The target is a PrtN family pyocin activator protein from Pseudomonas.

Target sequence: MITTLERLTAKHNKEVLTLTEVREEYFQGITTKHLQRLMREGKVTLKVTQPYPGRRAPKVVHLADLADWLDELANSNKPAAHQAA

Starting nanobody (VHH), numbered sequentially along the chain: QVQLVESGGGLVQAGGSLRLSCAASGNTILTNIVGWYRQTPGSQRELVATIAALVVNAAGNTNYVDSVKGRFTISGDNAKNTVYLQMSSLKPEDTAVYYCNLRPLNPPRRGGDDYWGQGTQVTVSS

The predicted pose of the binder on its target:
């Protein structure tokens, strides 16, 4: 069985993506700035990091964190997991 | 205040099709999981399908109960803040009241509120 992280790694061939790349590939109907606001509000719990401090530092998402978030989404979206909540 | 309005129900012959709509106001479908449930008299509500409409190109953003897989398709239109359930190859056992449900995509540890519509009747005649 291929893990989500293995699929993402094979697809992107790198360990990190910019937040904009993640938004473009996996999020629909939303700007990157709007997605960031949802993350700050706790409505999207995908972890975003900066490799160094400062406003100009790029915001990135590690594929391991993206994989974990996608797996959590899929689990909570399953019929049995929904009822357990 | 959050409102969910289901529409598109009705009477249809077996083998036919219907498209249900769930129009949301007062909250966005983008930050929620939207689900369709169905209920017959004397039974508990059964989950039919769910969608996390914000997310694309990822396994598990939609889910279906086994009895409807291949026949029903859930989809979202974020611009209209609406979720659809396309029902095809309908069977008499699909007869039920169908309810739309909206719950937080990533609920906080203390939980978030679920919202329910009033329901729309689907009747499949043989």
């Amino acid at each position: 069985m291929i893990t989500t992280l293995e699929r993402l790694t094979a697809k992107h061939n790198k360990e990190v993506l910019t937040l904009t790349e993640v938004r473009e590939e996996y999020f629909q109907g939303i700007t990157t700035k709007h997605l960031q606001r949802l993350m700050r509000e706790g409505k999207v719990t995908l972890k975003v990091t900066q490799p160094y401090p400062g406003r100009r530092a790029p915001k990135v998402v590690h594929l391991a964190d993206l994989a974990d978030w996608l797996d959590e989404l899929a689990n909570s979206n399953k019929p049995a997991a929904h009822q357990a909540a | 205040q959050v409102q969910l309005v289901e529409s598109g129900g009705g009477l249809v012959q077996a083998g036919g099709s219907l498209r249900l709509s769930c129009a949301a106001s007062g909250n966005t479908i983008l930050t929620n999981i939207v689900g369709w449930y169905r209920q017959t008299p004397g039974s508990q509500r059964e989950l039919v399908a769910t969608i996390a409409a914000l997310v694309v190109n990822a396994a598990g953003n939609t889910n279906y109960v086994d009895s409807v897989k291949g026949r029903f398709t859930i989809s979202g239109d974020n611009a209209k803040n609406t979720v659809y359930l396309q029902m095809s190859s309908l069977k008499p056992e699909d007869t039920a009241v169908y309810y739309c449900n909206l719950r937080p995509l990533n609920p906080p540890r203390r939980g978030g509120d679920d919202y329910w519509g009033q329901g729309t009747q689907v009747t499949v005649s043989s």

Every structure and outcome here comes from computational prediction rather than measurement.

Round 1 evaluates V55W in the binder's CDR2, and the result is a far looser predicted binder than the starting sequence. V55 rests against target F27, W69 and L73, a hydrophobic cluster well suited to a compact, nonpolar side chain. With tryptophan, the binder can no longer be placed reliably, probably because the indole is too large for the space. The starting design remains the parent sequence, on which the next substitutions are made.

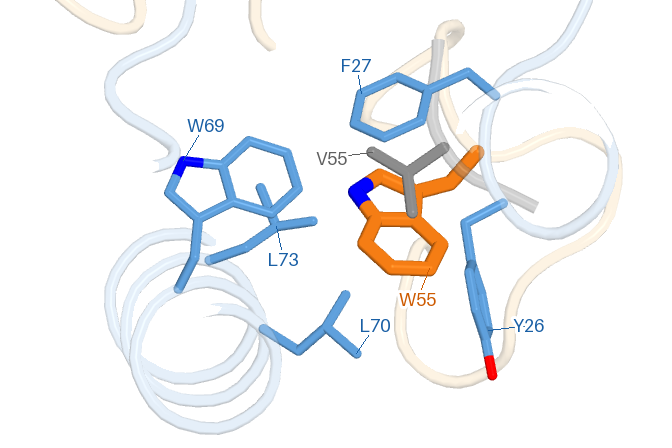
V55W is laid onto the parent's pose, with the old side chain gray, the new one orange, and target Y26, F27, W69, L70 and L73 blue. Only one of the repeated predictions is pictured each time, with dashes for its possible hydrogen bonds; a bond that most other predictions lack is treated as absent in the text.

For A58P, L105G and N106P together, round 2 computes weaker binding than the parent's. In the parent, binder A58 touches target L70, while L105 and N106 in CDR3 meet target L73 and T45, respectively. The variant has no dependable pose. Proline restricts the backbone and glycine removes a hydrophobic side chain, so any of the three could be responsible. None is kept.

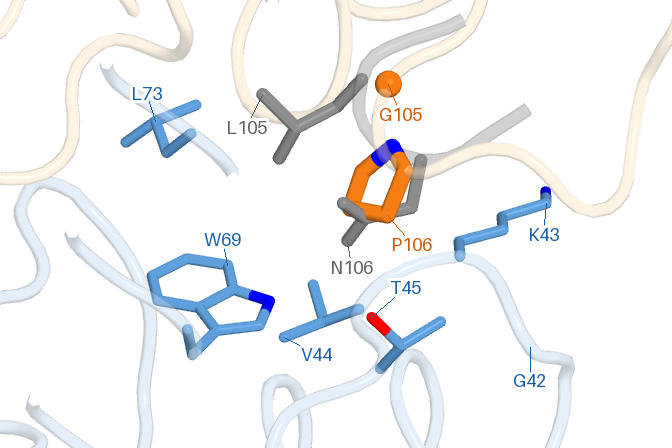
N106P and L105G are overlaid on the parent's pose near target K43, T45, W69 and L73.

Introducing A59I in round 3 is predicted to leave binding about the same. Binder A59, in CDR2, only grazes target R7 and A74, whereas isoleucine reaches far enough to lie against R7. Extra nonpolar contact with this flexible, charged side chain seems to be worth little, and the parent keeps A59.

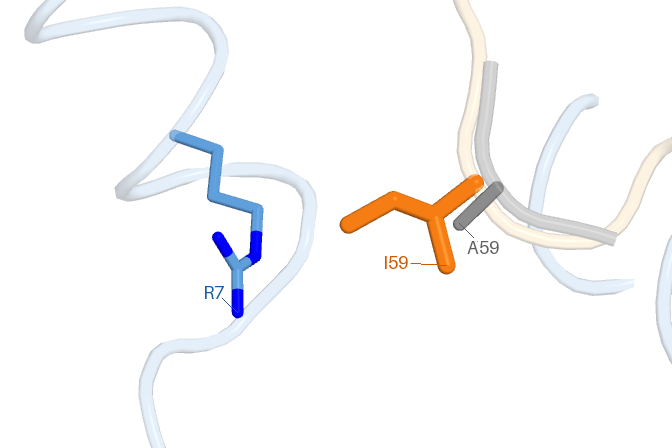
A59I is shown beside target R7.

When I33V, A52G and L105V enter the parent sequence in round 4, predicted binding is greatly weakened. Binder I33, in CDR1, normally contacts target N77, and binder A52 and L105 both touch target L73. Each substitution trims a side chain, and no convincing pose remains. Lost packing along this target helix is a plausible cause, though the three effects cannot be separated. The set is discarded.

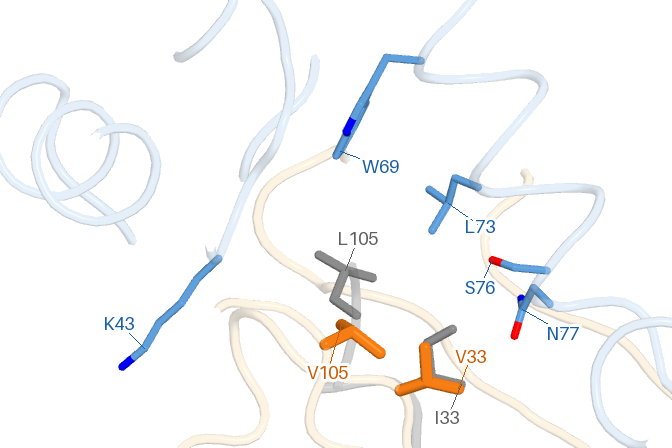
L105V and I33V are laid onto the parent's pose near target W69, L73, S76 and N77.

Round 5 tests L30T, T31L and V55W, giving a much looser predicted binder than the parent. In CDR1, L30 has no persistent target contact, while T31 lies against target L38 and K43. The variant's placement is uncertain. V55W was already very damaging alone, so this round says little about the CDR1 substitutions, and all three are dropped.

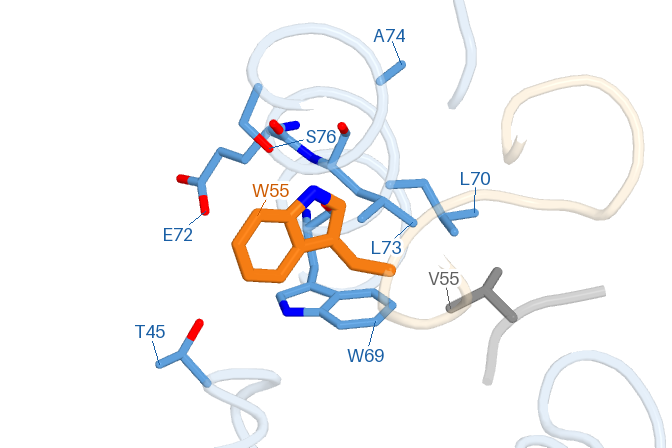
V55W from this variant is superimposed on the parent's pose near target W69, L70 and L73.

The computed result for L30W, L54H and L105M in round 6 is far weaker binding. The parent's L54 leans on target F27, and its L105 on target L73. Histidine brings polarity to the first of these hydrophobic contacts, methionine adds flexibility to the second, and tryptophan adds bulk to CDR1. With no trustworthy pose, each is only a possible cause. The parent stands.

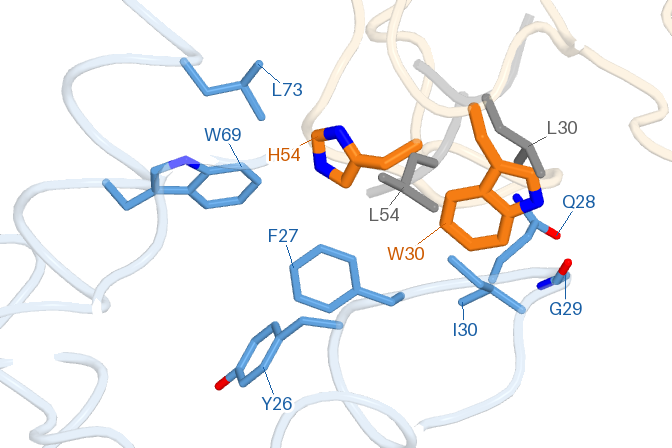
L54H and L30W are overlaid on the parent's pose near target F27, Q28, G29 and I30.

Introducing L54N alone in round 7 is expected to lower binding sharply. Asparagine is close to leucine in size, but its polar amide is a poor partner for the ring of target F27, and the binder loses its well-defined placement. This suggests that binder position 54 depends on hydrophobic packing, and leucine stays.

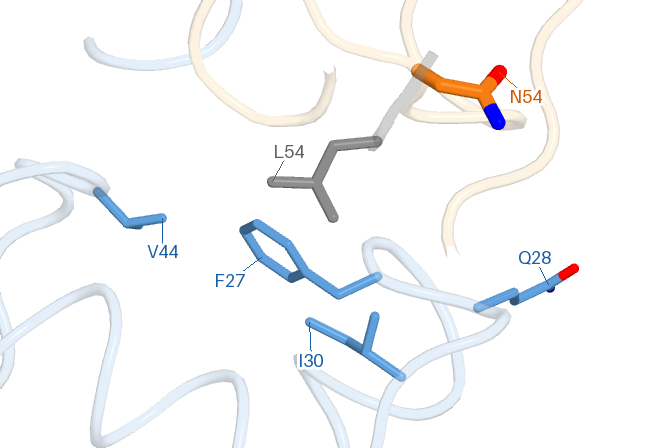
L54N is shown with target F27, Q28, I30 and V44.

When T31S is introduced in round 8, modelled binding is essentially unchanged. Serine lacks threonine's methyl group and gives up the contact with target L38 while keeping the one with K43. Elsewhere, binder N106 gains a hydrogen bond to target T45. These changes may offset each other, or both may be minor. T31 is retained.

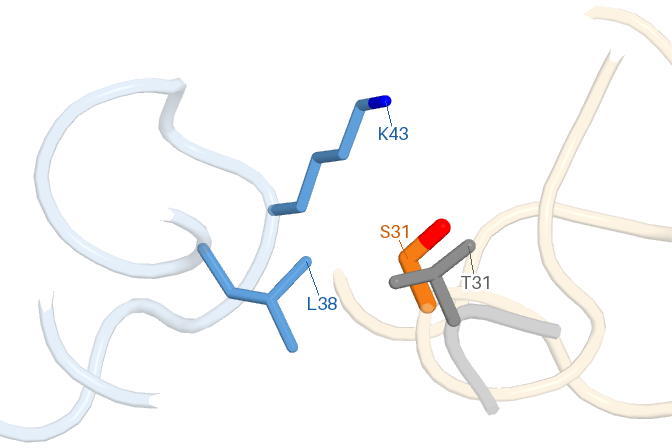
T31S is shown next to target L38 and K43.

Round 9 evaluates N106V, and the result is a tighter predicted binder than the parent. This CDR3 position trades contact with target T45 for contact with target K43. Lysine has a long hydrocarbon stem beneath its charge, which may offer valine a suitable surface. N106V is carried forward into the parent sequence.

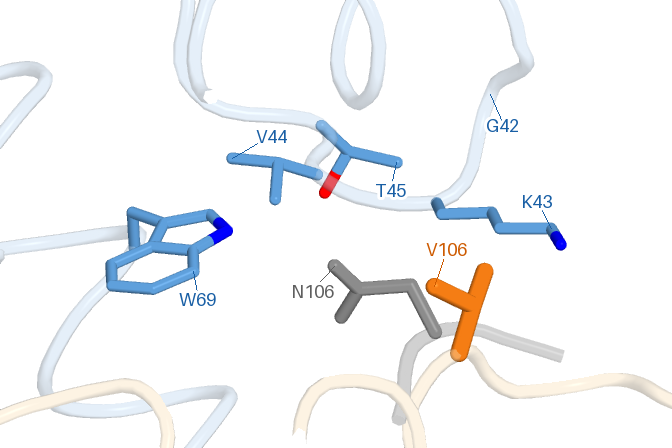
N106V is shown with target G42, K43, V44, T45 and W69.

For V55I, round 10 computes weaker binding than the new parent's. Isoleucine keeps valine's contacts with target F27, W69 and L73 and also reaches Y26 and L70. Touching more residues does not guarantee a better fit. Taken with V55W, this suggests a snug site where even an extra carbon crowds its neighbours, so V55 stays.

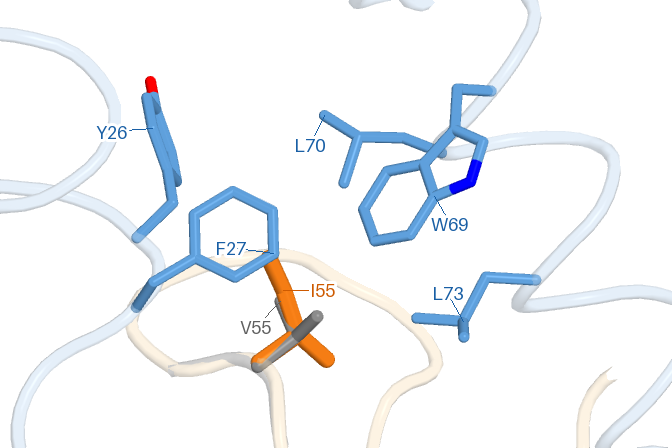
V55I is shown among target Y26, F27, W69, L70 and L73.

Introducing N101Q in round 11 is predicted to leave binding much as it was. Neither amide makes a lasting target contact from this CDR3 position, which probably explains why the added length matters so little. The substitution is not adopted.

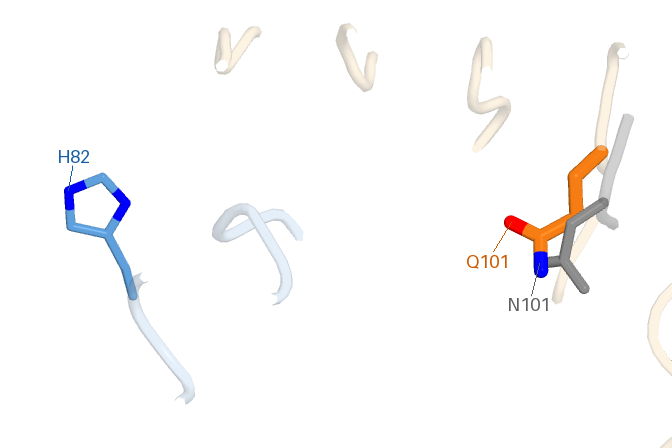
N101Q is shown with target H82.

When L30F goes into the parent sequence in round 12, predicted binding is weakened. In this parent, binder L30 does touch target I30, and phenylalanine extends that contact to target H34 and L38. The contacts alone do not explain the loss. The parent keeps L30.

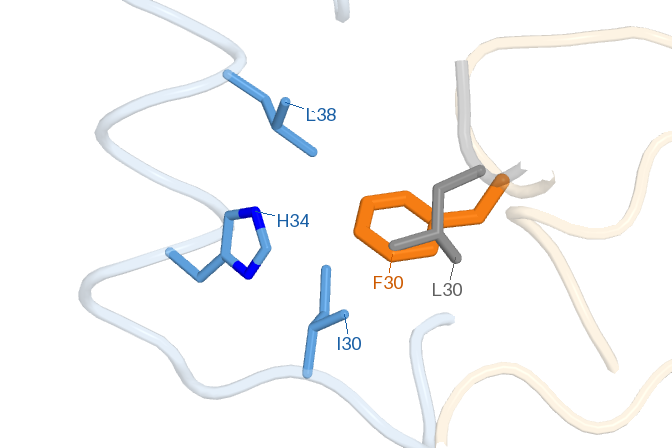
L30F is shown beside target I30, H34 and L38.

Round 13 tests A52L, L54Y and D114F, yielding a far looser predicted binder. Binder A52 and L54 sit against target L73 and F27, respectively, while D114 in CDR3 has no consistent partner on the target. The variant finds no reliable pose. Enlarging two interface residues in CDR2 may overfill the site, although no single substitution is isolated, and none is kept.

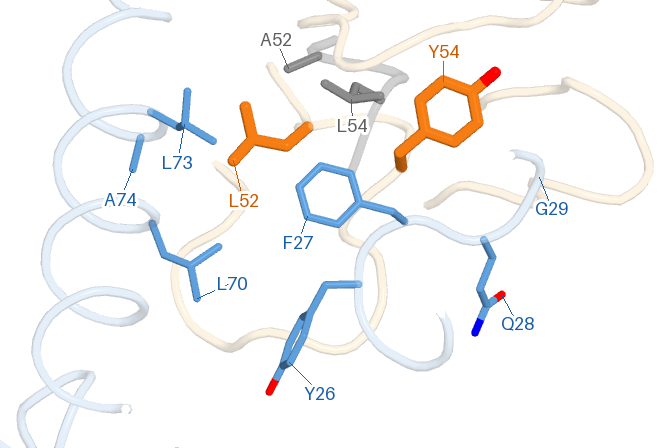
L54Y and A52L are shown near target F27, Q28, L70 and L73.

The computed outcome for V56L in round 14 is far weaker binding. Binder V56 forms a backbone-to-backbone hydrogen bond with target Y26 and nestles against Y26 and Q28. With leucine, the arrangement of the complex becomes uncertain. Valine branches close to the backbone and favors an extended conformation, so the longer, differently branched leucine may upset both the pairing and the packing. V56 stays.

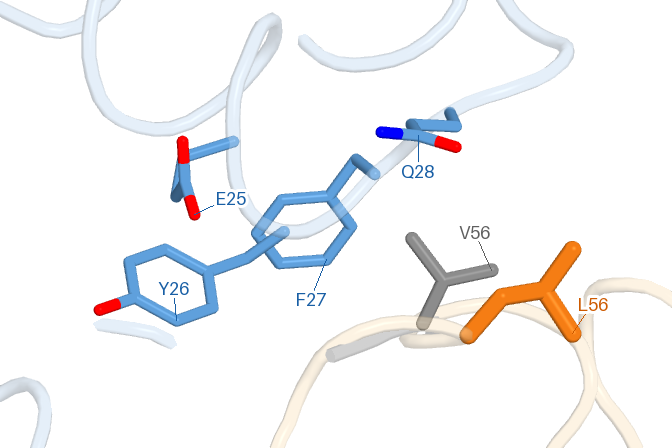
V56L is shown alongside target E25, Y26, F27 and Q28.

Introducing A53V, V106N and D114E in round 15 is predicted to raise binding above the parent's. In CDR2, A53 has no stable target contact, but V53 hydrogen-bonds through its backbone to target Q28. The restored N106 gives up valine's contact with target K43, lies against target T45, and hydrogen-bonds to that residue's backbone and side chain as well as to target W69. Binder E114, like D114, makes no sustained contact.

The interface also shifts elsewhere. Binder L54 gains a backbone-to-backbone hydrogen bond with target Q28 and a contact with I30, and binder L105 reaches target W69. In exchange, binder T31 loses target K43, binder V55 loses target F27, and binder N61 loses its backbone hydrogen bond to target N77. Better backbone pairing of CDR2, together with the bonds from N106, may explain the gain, but no substitution can take the credit alone. All three are carried forward.

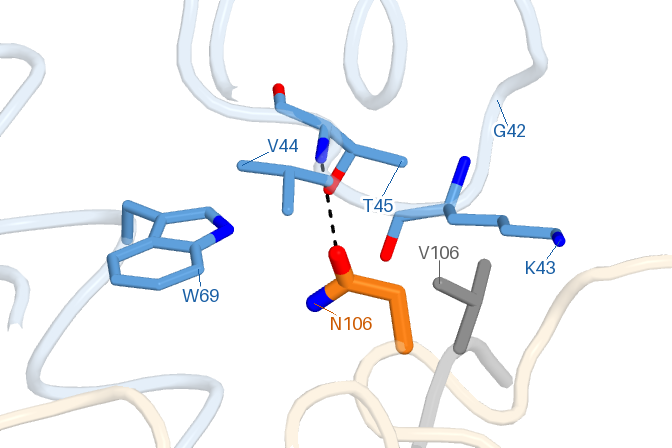
V106N is shown with target G42, K43, V44, T45 and W69.

When T31L, A58M and N106R are introduced into this parent in round 16, modelled binding is greatly weakened. Binder T31 and A58 are small residues touching target L38 and L70, respectively, and binder N106 holds the hydrogen bonds to target T45 and W69. All three replacements are larger, and no credible pose emerges. Crowding could contribute, as could placing arginine's positive charge near target K43. The set is dropped.

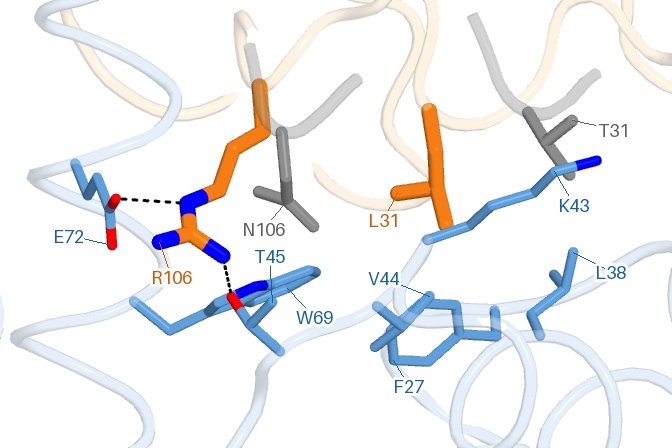
N106R and T31L are shown near target L38, K43, T45 and W69.

Round 17 evaluates L30T, R103P and L105F, and the result is a far looser predicted binder than the parent. Binder L30 now only brushes target Q28, G29 and I30. In CDR3, R103 hydrogen-bonds to the backbone of target S76, and L105 rests on target W69 and L73. Proline cannot donate that hydrogen bond and may reshape the loop, while phenylalanine may not fit leucine's space. The variant cannot be positioned reliably, so these remain inferences, and the parent is unchanged.

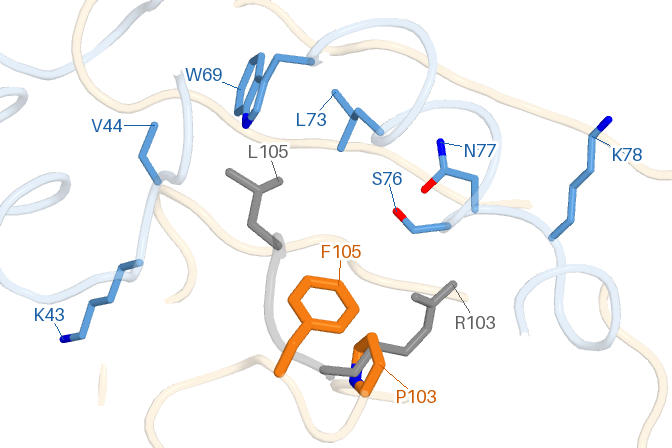
L105F and R103P are laid onto the parent's pose near target W69, L73, S76 and N77.

The best design overall comes from round 15. Because position 106 returns to asparagine, it differs from the start only by A53V and D114E. It is predicted to bind far better than the starting design, with moderate confidence in the modelled interface.

Final sequence: QVQLVESGGGLVQAGGSLRLSCAASGNTILTNIVGWYRQTPGSQRELVATIAVLVVNAAGNTNYVDSVKGRFTISGDNAKNTVYLQMSSLKPEDTAVYYCNLRPLNPPRRGGDEYWGQGTQVTVSS

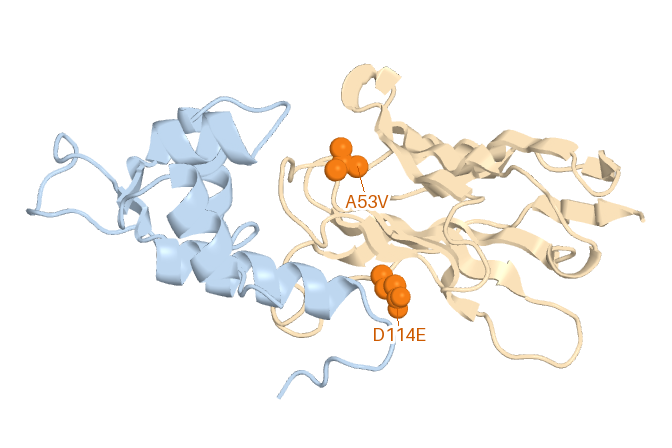
The final complex is shown with the target pale blue, the binder pale orange, and the side chains changed by A53V and D114E as orange spheres.

Against this target, the predictions favor a CDR2 that pairs its backbone with target Y26 and Q28 while fitting modest nonpolar side chains onto the neighbouring hydrophobic surface. That means binder L54 on target F27 and I30, binder V55 on target W69 and L73, and binder V56 along target Y26 and Q28. The best design also carries V53 and keeps the small A52 and A58 against target L73 and L70. From CDR3, L105 joins the same hydrophobic surface, although it and those alanines are only ever varied in combination with other substitutions.

Around this core, the favored design hydrogen-bonds through binder N57, G60 and R103 to target E25, N77 and S76, respectively. Binder position 106 appears to depend on context: valine is preferred in the starting sequence, while the best design uses asparagine to engage target T45 and W69. The substitutions A59I, T31S and N101Q make little difference. The predictions argue against a larger side chain at binder position 55 or 56, a polar one at 54 and phenylalanine at 30, and, less directly, against putting proline or glycine at the contact positions where they are tried.